# Fitting an antibody to a charged helical face of UPF0102 protein DK841_04195

A surface that mixes charged and nonpolar side chains poses a double problem: a partner must cover the nonpolar patches without stripping water from charges it cannot satisfy. The site on the bacterial UPF0102 protein DK841_04195 was such a surface, a helical face rich in glutamate and lysine, bordered by strands and loops. All structures and binding changes described here were predicted by computation rather than observed.

Target sequence: MNNREFGNKGEDLACEYLLKNGYEIVARNVHFSKLCEIDIIAKQKGKYIFIEVKTRKTNAFGTPMEAITAKKYQNIKTGVLSYVTEHKIKNFQIDAIGITIQPKLTIEHLRNI

Starting antibody Fv: VH: QVQLQESGPGLVKPSETLSLTCTVSGFSVRGYFWHWVRQAPGKGLEWLGVIQNDVFVKYNTPFTSRLTISVDTSKNQFSLKLSSVTAADTAVYYCARLSYIDPDHWGQGTLVTVSS VL: EIVLTQSPDFQSVTPKEKVTITCRASQSVEIFLHWYQQKPDQSPKLLIKHATDLMSGIPSRFSGSGSGTDFTLTINSLEAEDAATYYCQQDFAYPYTFGQGTKLEIK

Computed backbone of the complex, before any changes:
Amino acid sequence: MNNREFGNKGEDLACEYLLKNGYEIVARNVHFSKLCEIDIIAKQKGKYIFIEVKTRKTNAFGTPMEAITAKKYQNIKTGVLSYVTEHKIKNFQIDAIGITIQPKLTIEHLRNI
Amino acid sequence: QVQLQESGPGLVKPSETLSLTCTVSGFSVRGYFWHWVRQAPGKGLEWLGVIQNDVFVKYNTPFTSRLTISVDTSKNQFSLKLSSVTAADTAVYYCARLSYIDPDHWGQGTLVTVSS
Amino acid sequence: EIVLTQSPDFQSVTPKEKVTITCRASQSVEIFLHWYQQKPDQSPKLLIKHATDLMSGIPSRFSGSGSGTDFTLTINSLEAEDAATYYCQQDFAYPYTFGQGTKLEIK
């Protein structure tokens, strides 16, 4: 099994979820540093949304936040703050999207984490 | 209702460029995933590639040097160009909205023949 | 590239019979395996999404099963209108691929 392919599929699913819910996709897989990549940058009603995507085969026990370590979250936050400063973005938030494949494909969107 | 319709020349000479346009009605092309698939006469289906506007594009490996897929949001269309064609490129070409979550939408298909 | 191998390539069947078509992936596609029906001179029609999910408007005689590498499409009581070519398709990994097809004809 290829974990990169599994994650890539999750990002495609997240993009379609966002589009269906009225978001515009601005960019994908944006590297801010060697320590930080944001999976998706989206926009809705003038607000920029920075999205980390987590995909799991099964999920009996969790929110997307449980898959994001405190260290990873701090790296994401640091990268996002640098990005918004450079691009002069004042209205933004950080979201997580969790995708569980089995027993049924489910998509959970945790806003403003 | 979402509808897709392929258009373009039905006959293309060898070594030239095959060019097709898919017109989308009832739905905006902006941001979504738009695919091209072809089928040679009497053969199976072959995925050519996908585009998500200026965000993402992916081509099937044999076509990476010859295939370009693009989107024109002002005309609500997406297009295929396949350069340096041979008789092996004779096929019915389909445009499609292949959804990961929702039902698919396919065009009716258009036959392109590569012949002298 | 993930190769999808269907079995059989061709089957001639009597109406009302149960028909089973298999699709084997060269590596796991998880649940991201879909079944299409194609009649002559028509575009493909999606029957089953994500291995098991029957699309709206598709008769309940169609069903799908499997995950990982081994998948099955079942037509529980064949109707004359089911004569067509059936394809499995994976969208787990690029490039997306189709099986070679299974042609069903009515005896």
């Amino acid at each position: 099994m290829n974990n990169r392919e599994f994650g890539n599929k999750g990002e495609d699913l997240a993009c379609e979820y966002l589009l269906k819910n009225g978001y515009e996709i601005v960019a994908r897989n944006v590297h801010f540093s060697k320590l930080c990549e944001i999976d998706i940058i989206a926009k809705q009603k003038g607000k920029y949304i920075f999205i980390e995507v987590k995909t799991r085969k099964t999920n009996a026990f969790g929110t997307p936040m449980e898959a994001i370590t405190a260290k990873k979250y701090q790296n994401i936050k640091t990268g996002v703050l640098s990005y918004v400063t450079e691009h002069k973005i004042k209205n933004f938030q950080i979201d997580a999207i969790g995708i569980t494949i089995q027993p049924k494909l489910t998509i959970e969107h945790l806003r403003n984490i | 209702q979402v509808q897709l319709q392929e258009s373009g020349p039905g006959l293309v000479k060898p070594s030239e460029t095959l060019s097709l346009t898919c017109t989308v009605s009832g739905f905006s092309v902006r941001g979504y995933f738009w695919h091209w698939v072809r089928q040679a006469p009497g053969k199976g289906l072959e995925w050519l590639g996908v585009i998500q506007n200026d965000v993402f594009v992916k081509y099937n490996t044999p076509f990476t040097s010859r295939l370009t897929i693009s989107v024109d949001t002002s005309k609500n269309q997406f297009s295929l160009k396949l350069s340096s064609v041979t008789a092996a490129d004779t096929a019915v070409y389909y445009c499609a909205r292949l959804s990961y979550i929702d039902p698919d939408h396919w065009g009716q298909g258009t036959l392109v023949t590569v012949s002298s | 590239e993930i190769v999808l191998t269907q079995s059989p390539d061709f089957q001639s069947v009597t109406p009302k019979e149960k028909v089973t078509i298999t699709c084997r992936a060269s590596q796991s596609v998880e649940i991201f395996l879909h079944w299409y029906q194609q009649k002559p001179d028509q575009s493909p029609k999606l029957l089953i999404k994500h291995a098991t999910d029957l699309m709206s408007g598709i008769p309940s005689r169609f069903s799908g099963s499997g995950s990982g590498t081994d998948f099955t499409l079942t037509i529980n009581s064949l109707e004359a209108e089911d004569a067509a070519t059936y394809y499995c398709q994976q969208d787990f990994a690029y490039p997306y691929t189709f099986g070679q097809g299974t042609k069903l004809e009515i005896k």

Numbering is sequential along each chain, and binder residues are labelled heavy-chain or light-chain. Each variant was made from, and compared with, the best design so far, called the reference.

## 1. Histidine in place of heavy-chain Phe33

Heavy-chain Phe33, in CDR-H1, rested against target Asp12 and Cys15. Carrying histidine there, the binder was predicted to bind like the reference, which was retained. Histidine only grazed the target, and heavy-chain Tyr100 lost its hydrogen bond to target Asp12, suggesting that neither original interaction was decisive.

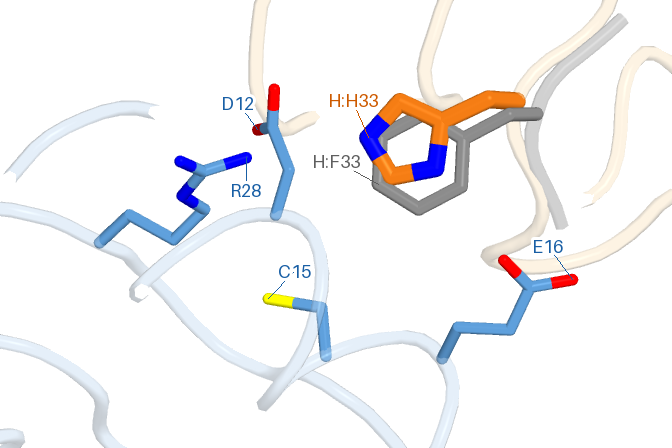
Heavy-chain Phe33 (gray) and its histidine replacement (orange) are shown with target Asp12, Cys15, Glu16 and Arg28 (blue). The close-ups each come from a single predicted structure, whose polar contacts are dashed; the text counts only contacts that most of the models share.

## 2. Arginine in place of heavy-chain Ile101, aspartate in place of light-chain Phe92

The isoleucine, in CDR-H3, lay against target Glu16 and Tyr17; the phenylalanine, in CDR-L3, covered target Glu5 and Phe6. This variant was predicted to bind far less strongly and was dropped.

Arginine reached target Ile107 and the Leu105 backbone, while aspartate made little contact, and light-chain Gln27 and Ala93 released target Glu5. Putting charges where nonpolar groups had packed was the likely cost, though the pairing obscured each edit's share.

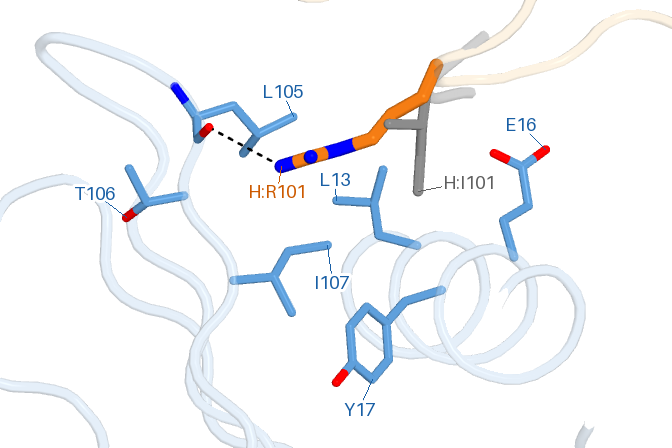
Arginine replaces heavy-chain Ile101 near target Glu16, Tyr17, Leu105 and Ile107.

## 3. Leucine in place of heavy-chain Phe56, asparagine in place of light-chain Asp91

The phenylalanine, in CDR-H2, brushed target Arg28. The aspartate, in CDR-L3, held target Lys9 through a salt bridge and a backbone hydrogen bond. In comparison to the reference, predicted affinity was about unchanged, and neither edit was kept. Leucine made only glancing contact, and asparagine preserved the backbone bond, so the salt bridge appeared dispensable.

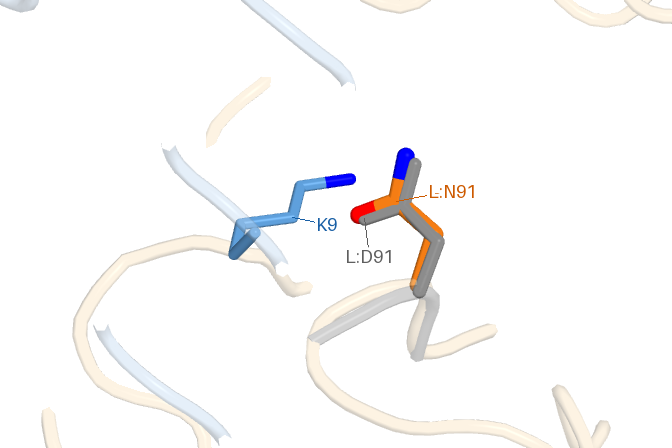
Asparagine replaces light-chain Asp91 beside target Lys9.

## 4. Leucine in place of heavy-chain Ile101

This isoleucine touched target Glu16 and Tyr17. Carrying leucine, the binder was predicted to bind better and became the reference. Leucine kept those contacts, added target Leu13, Lys20 and Ile107, and hydrogen-bonded through its backbone to Glu16. Moving the side-chain branch one carbon outward probably let the same nonpolar volume fit better between helix and strand.

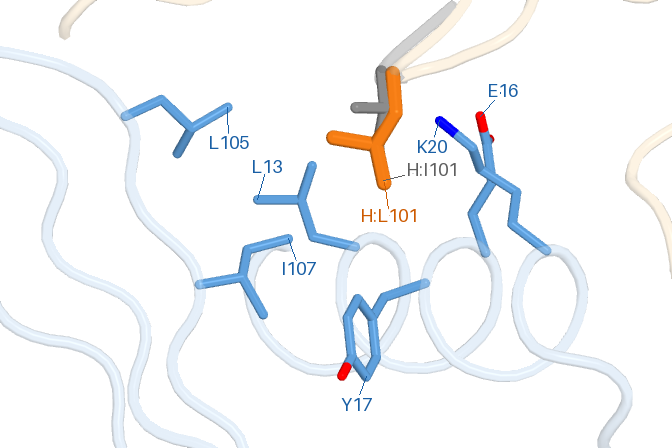
Leucine replaces heavy-chain Ile101 among target Leu13, Glu16, Tyr17, Lys20 and Ile107.

## 5. Arginine in place of heavy-chain Gly31, phenylalanine in place of light-chain Tyr96

The glycine, in CDR-H1, skimmed target Leu19, as the CDR-L3 tyrosine did target Lys9 and Asp12. The variant was expected to bind about as strongly as the reference and was set aside.

Arginine hydrogen-bonded to the backbone of target Leu19 and Lys20, while phenylalanine found no lasting partner. Nearby packing shifted, and heavy-chain Gln52 lost its bond to target Arg28, so gains and losses may have cancelled.

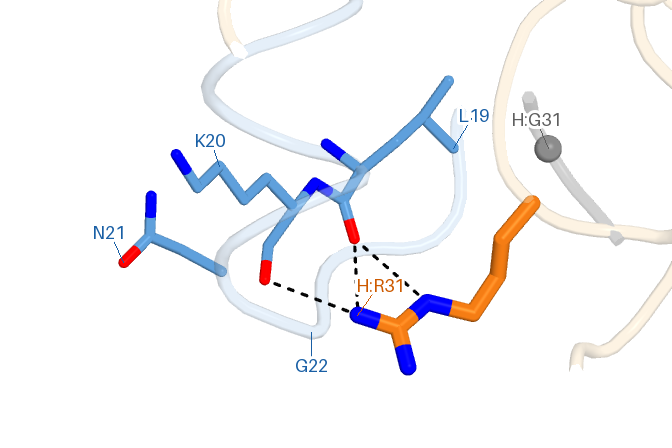
Arginine replaces heavy-chain Gly31 near target Leu19 and Lys20, with the old binder superimposed on the new pose.

## 6. Arginine in place of heavy-chain Leu101

The leucine sat among target Leu13, Glu16, Tyr17, Lys20 and Ile107. In comparison to the reference, the binder carrying arginine showed a loss of predicted affinity, and leucine stayed. Arginine made no stable contact. Despite the nearby glutamate, this patch seemed to prefer a compact hydrocarbon to a long, charged side chain.

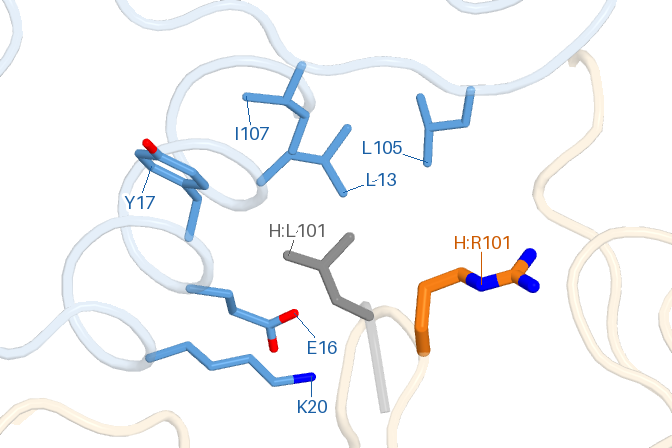
Arginine replaces heavy-chain Leu101 near target Leu13, Glu16, Tyr17, Lys20 and Ile107.

## 7. Tryptophan in place of light-chain Asp91

The aspartate engaged target Lys9 with both its charge and its backbone. Carrying tryptophan, the binder was predicted to bind worse than the reference, and the edit was discarded. The salt bridge vanished, but the backbone bond survived, and heavy-chain Tyr100 and light-chain Tyr96 gained bonds to that lysine. These contacts did not explain the loss; the indole's bulk may have been responsible.

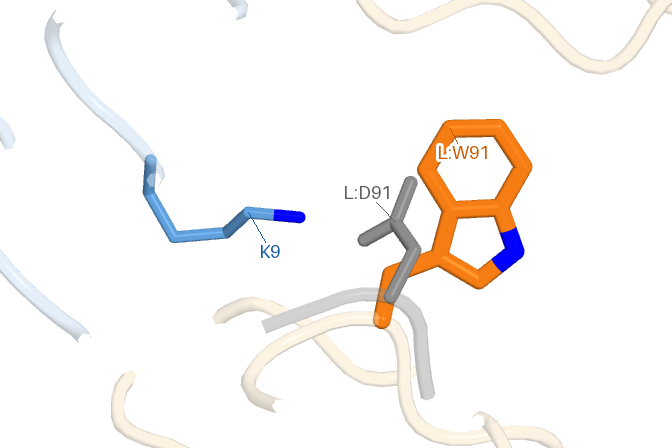
Tryptophan replaces light-chain Asp91 beside target Lys9.

## 8. Arginine in place of heavy-chain Phe56, asparagine in place of heavy-chain Tyr100

The phenylalanine now leaned on target Arg28. The tyrosine, in CDR-H3, spanned target Asp12, Leu13 and Glu16, hydrogen-bonding to Asp12 and, through its backbone, to Glu16. This variant was predicted to bind more strongly, and both edits entered the reference.

Arginine formed a salt bridge with target Glu11 and a hydrogen bond to Asn29, while lying against Arg28 despite their like charges. Asparagine retained the target Leu13 contact and the backbone bond to Glu16. Heavy-chain Leu101 traded its packing against target Leu13 and Lys20 for a backbone bond to Lys20. The new polar pairings plausibly helped, but neither edit was tested alone.

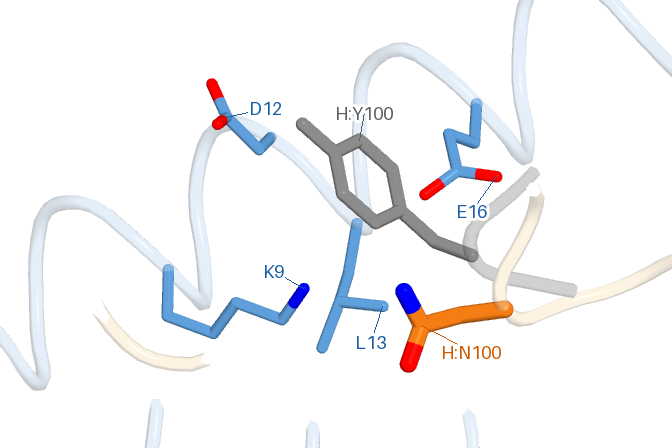
Asparagine replaces heavy-chain Tyr100 near target Lys9, Asp12, Leu13 and Glu16.

## 9. Phenylalanine in place of light-chain Asp91, aspartate in place of light-chain Tyr94

In CDR-L3, the original aspartate paired with target Lys9 and the tyrosine hydrogen-bonded to target Asp12. In comparison to the reference, computed affinity showed essentially no change, and neither edit was adopted.

Phenylalanine kept the backbone bond, while the new aspartate had no steady partner. Heavy-chain Arg56 left target Arg28 and Asn29 and gained a salt bridge with Asp12, and heavy-chain Asn100 bonded to target Lys9, perhaps in compensation.

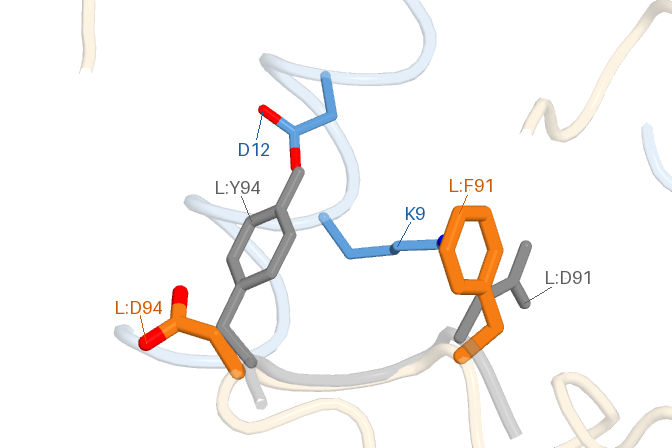
Phenylalanine and aspartate replace light-chain Asp91 and Tyr94 near target Lys9 and Asp12.

## 10. Histidine in place of heavy-chain Tyr32

This CDR-H1 tyrosine rested on target Lys20. Carrying histidine, the binder was predicted to bind like the reference, which stood. The smaller ring made no persistent contact, so the tyrosine's packing probably contributed little.

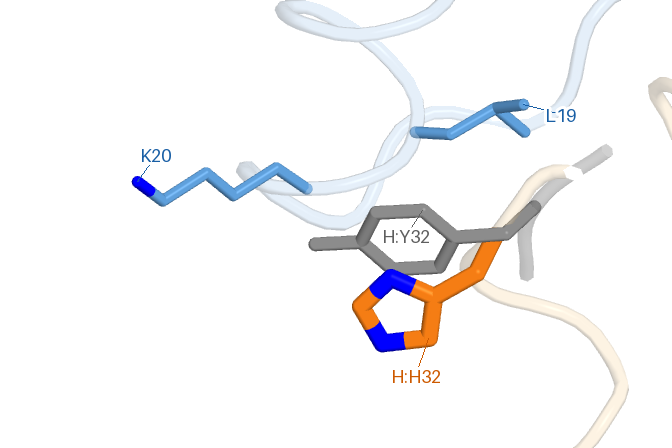
Histidine replaces heavy-chain Tyr32 near target Leu19 and Lys20.

## 11. Isoleucine in place of light-chain Phe32

This CDR-L1 ring touched target Lys9, Leu13, Ile101 and Leu105. The isoleucine variant was expected to bind less strongly and was rejected. Isoleucine scarcely reached target Lys9 and Ile101, and new hydrogen bonds elsewhere did not make up the difference. Nonpolar character alone seemed insufficient: bridging helix and loop probably required the ring's reach.

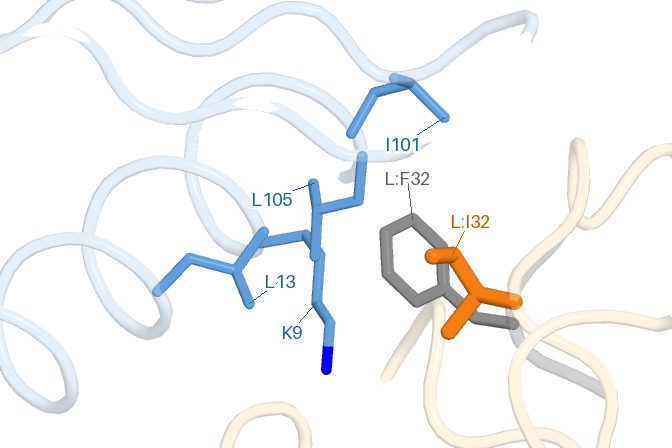
Isoleucine replaces light-chain Phe32 near target Lys9, Leu13, Ile101 and Leu105.

## 12. Leucine in place of light-chain Asp91

The aspartate supplied a countercharge to target Lys9. In comparison to the reference, the binder carrying leucine showed no clear change in predicted affinity, and aspartate remained. The backbone bond persisted, and heavy-chain Asn100 gained hydrogen bonds to target Lys9 and Glu16. The position evidently tolerated loss of charge, making size the likelier difficulty with tryptophan.

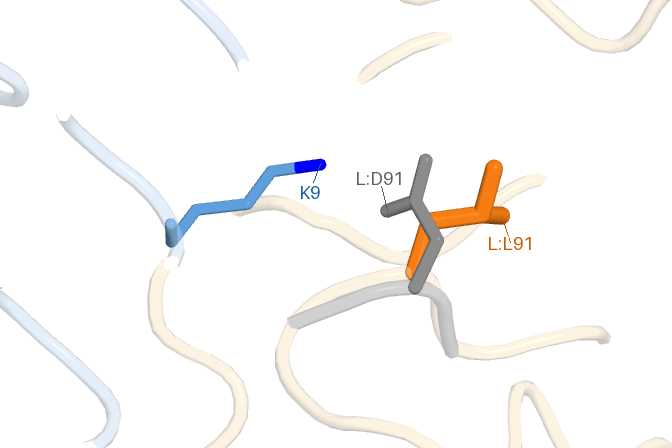
Leucine replaces light-chain Asp91 beside target Lys9.

## 13. Tryptophan in place of heavy-chain Asp102, tyrosine in place of light-chain Glu30

The CDR-H3 aspartate formed a salt bridge with target Lys20; the CDR-L1 glutamate formed one with target Lys57 and touched Phe6. Carrying both aromatic residues, the binder was predicted to bind like the reference and was not kept. The rings preserved the packing without the salt bridges, which may have been worth little if exposed to water.

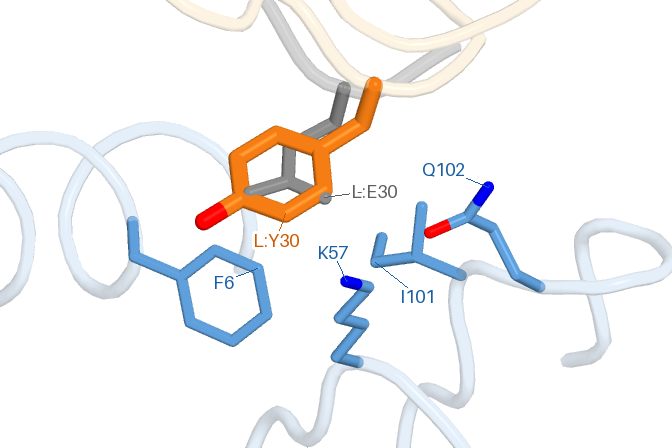
Tyrosine replaces light-chain Glu30 near target Phe6, Lys57, Ile101 and Gln102.

## 14. Aspartate in place of heavy-chain Asn100

The asparagine touched target Leu13 and bonded through its backbone to Glu16. The aspartate variant was expected to bind about as strongly, so asparagine stayed. Both contacts survived, and a salt bridge to target Lys9 appeared, possibly offset by repulsion from target Glu16.

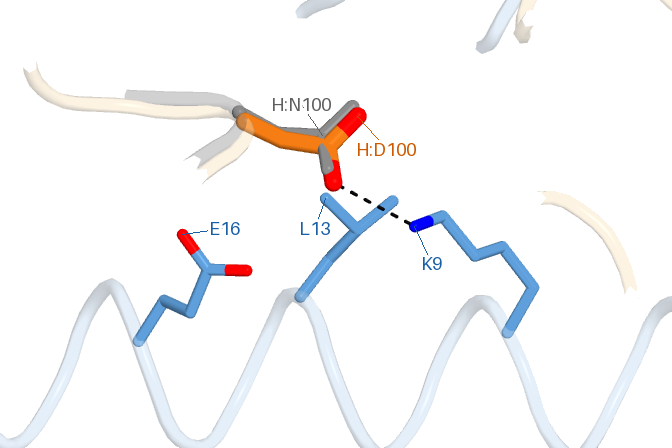
Aspartate replaces heavy-chain Asn100 near target Lys9, Leu13 and Glu16.

## 15. Tyrosine in place of light-chain Phe92

The phenylalanine covered target Glu5, Phe6 and Lys9. In comparison to the reference, modelled affinity was much the same, and the edit was left out. Tyrosine still covered target Glu5 and Phe6, exchanging the Lys9 contact for a hydrogen bond to the Phe6 backbone, apparently an even trade.

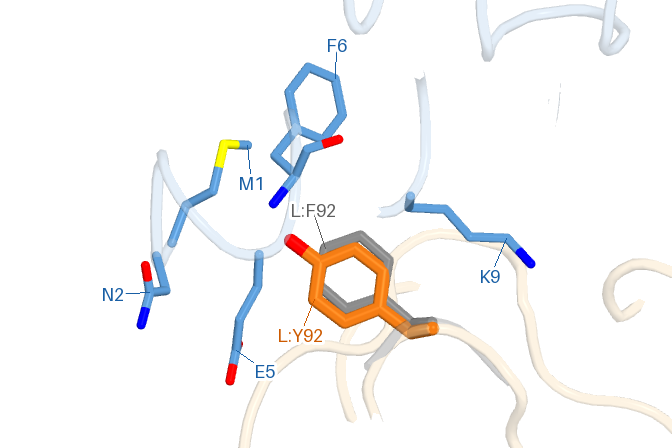
Tyrosine replaces light-chain Phe92 near target Glu5, Phe6 and Lys9.

## What the target asked of a binder

The best design was variant 8, carrying heavy-chain Arg56, Asn100 and Leu101. Its interface was modelled with confidence, and it was predicted to bind far better than the start.

Final sequence: VH: QVQLQESGPGLVKPSETLSLTCTVSGFSVRGYFWHWVRQAPGKGLEWLGVIQNDVRVKYNTPFTSRLTISVDTSKNQFSLKLSSVTAADTAVYYCARLSNLDPDHWGQGTLVTVSS VL: EIVLTQSPDFQSVTPKEKVTITCRASQSVEIFLHWYQQKPDQSPKLLIKHATDLMSGIPSRFSGSGSGTDFTLTINSLEAEDAATYYCQQDFAYPYTFGQGTKLEIK

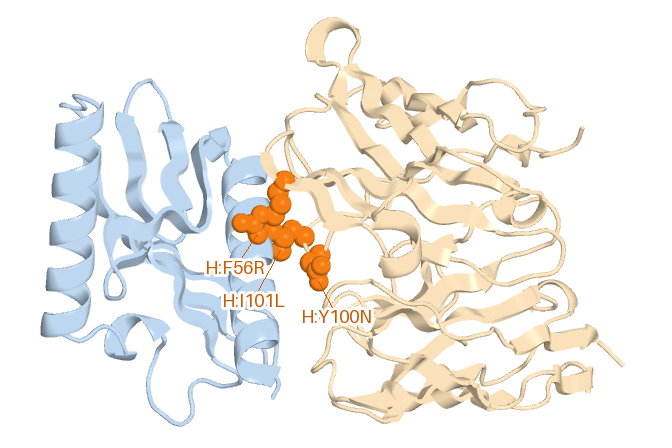
The final complex shows the target in pale blue, the binder in pale orange and the changed side chains as orange spheres.

The predictions favored well-shaped nonpolar groups along the helix: leucine at heavy-chain 101, against target Tyr17 and Ile107, and phenylalanine at light-chain 32, between target Leu13 and the neighboring loop. An aromatic ring at light-chain 92 also seemed suitable, although its removal was tested only alongside another edit. Arginine at heavy-chain 56, reaching target Glu11, was favored jointly with a small polar residue at heavy-chain 100, either asparagine or aspartate.

The salt bridges to target Lys9, Lys20 and Lys57 appeared replaceable, and added hydrogen bonds often brought no predicted gain. The predictions argued against arginine at heavy-chain 101, a shorter branched side chain at light-chain 32, and a residue as bulky as tryptophan at light-chain 91.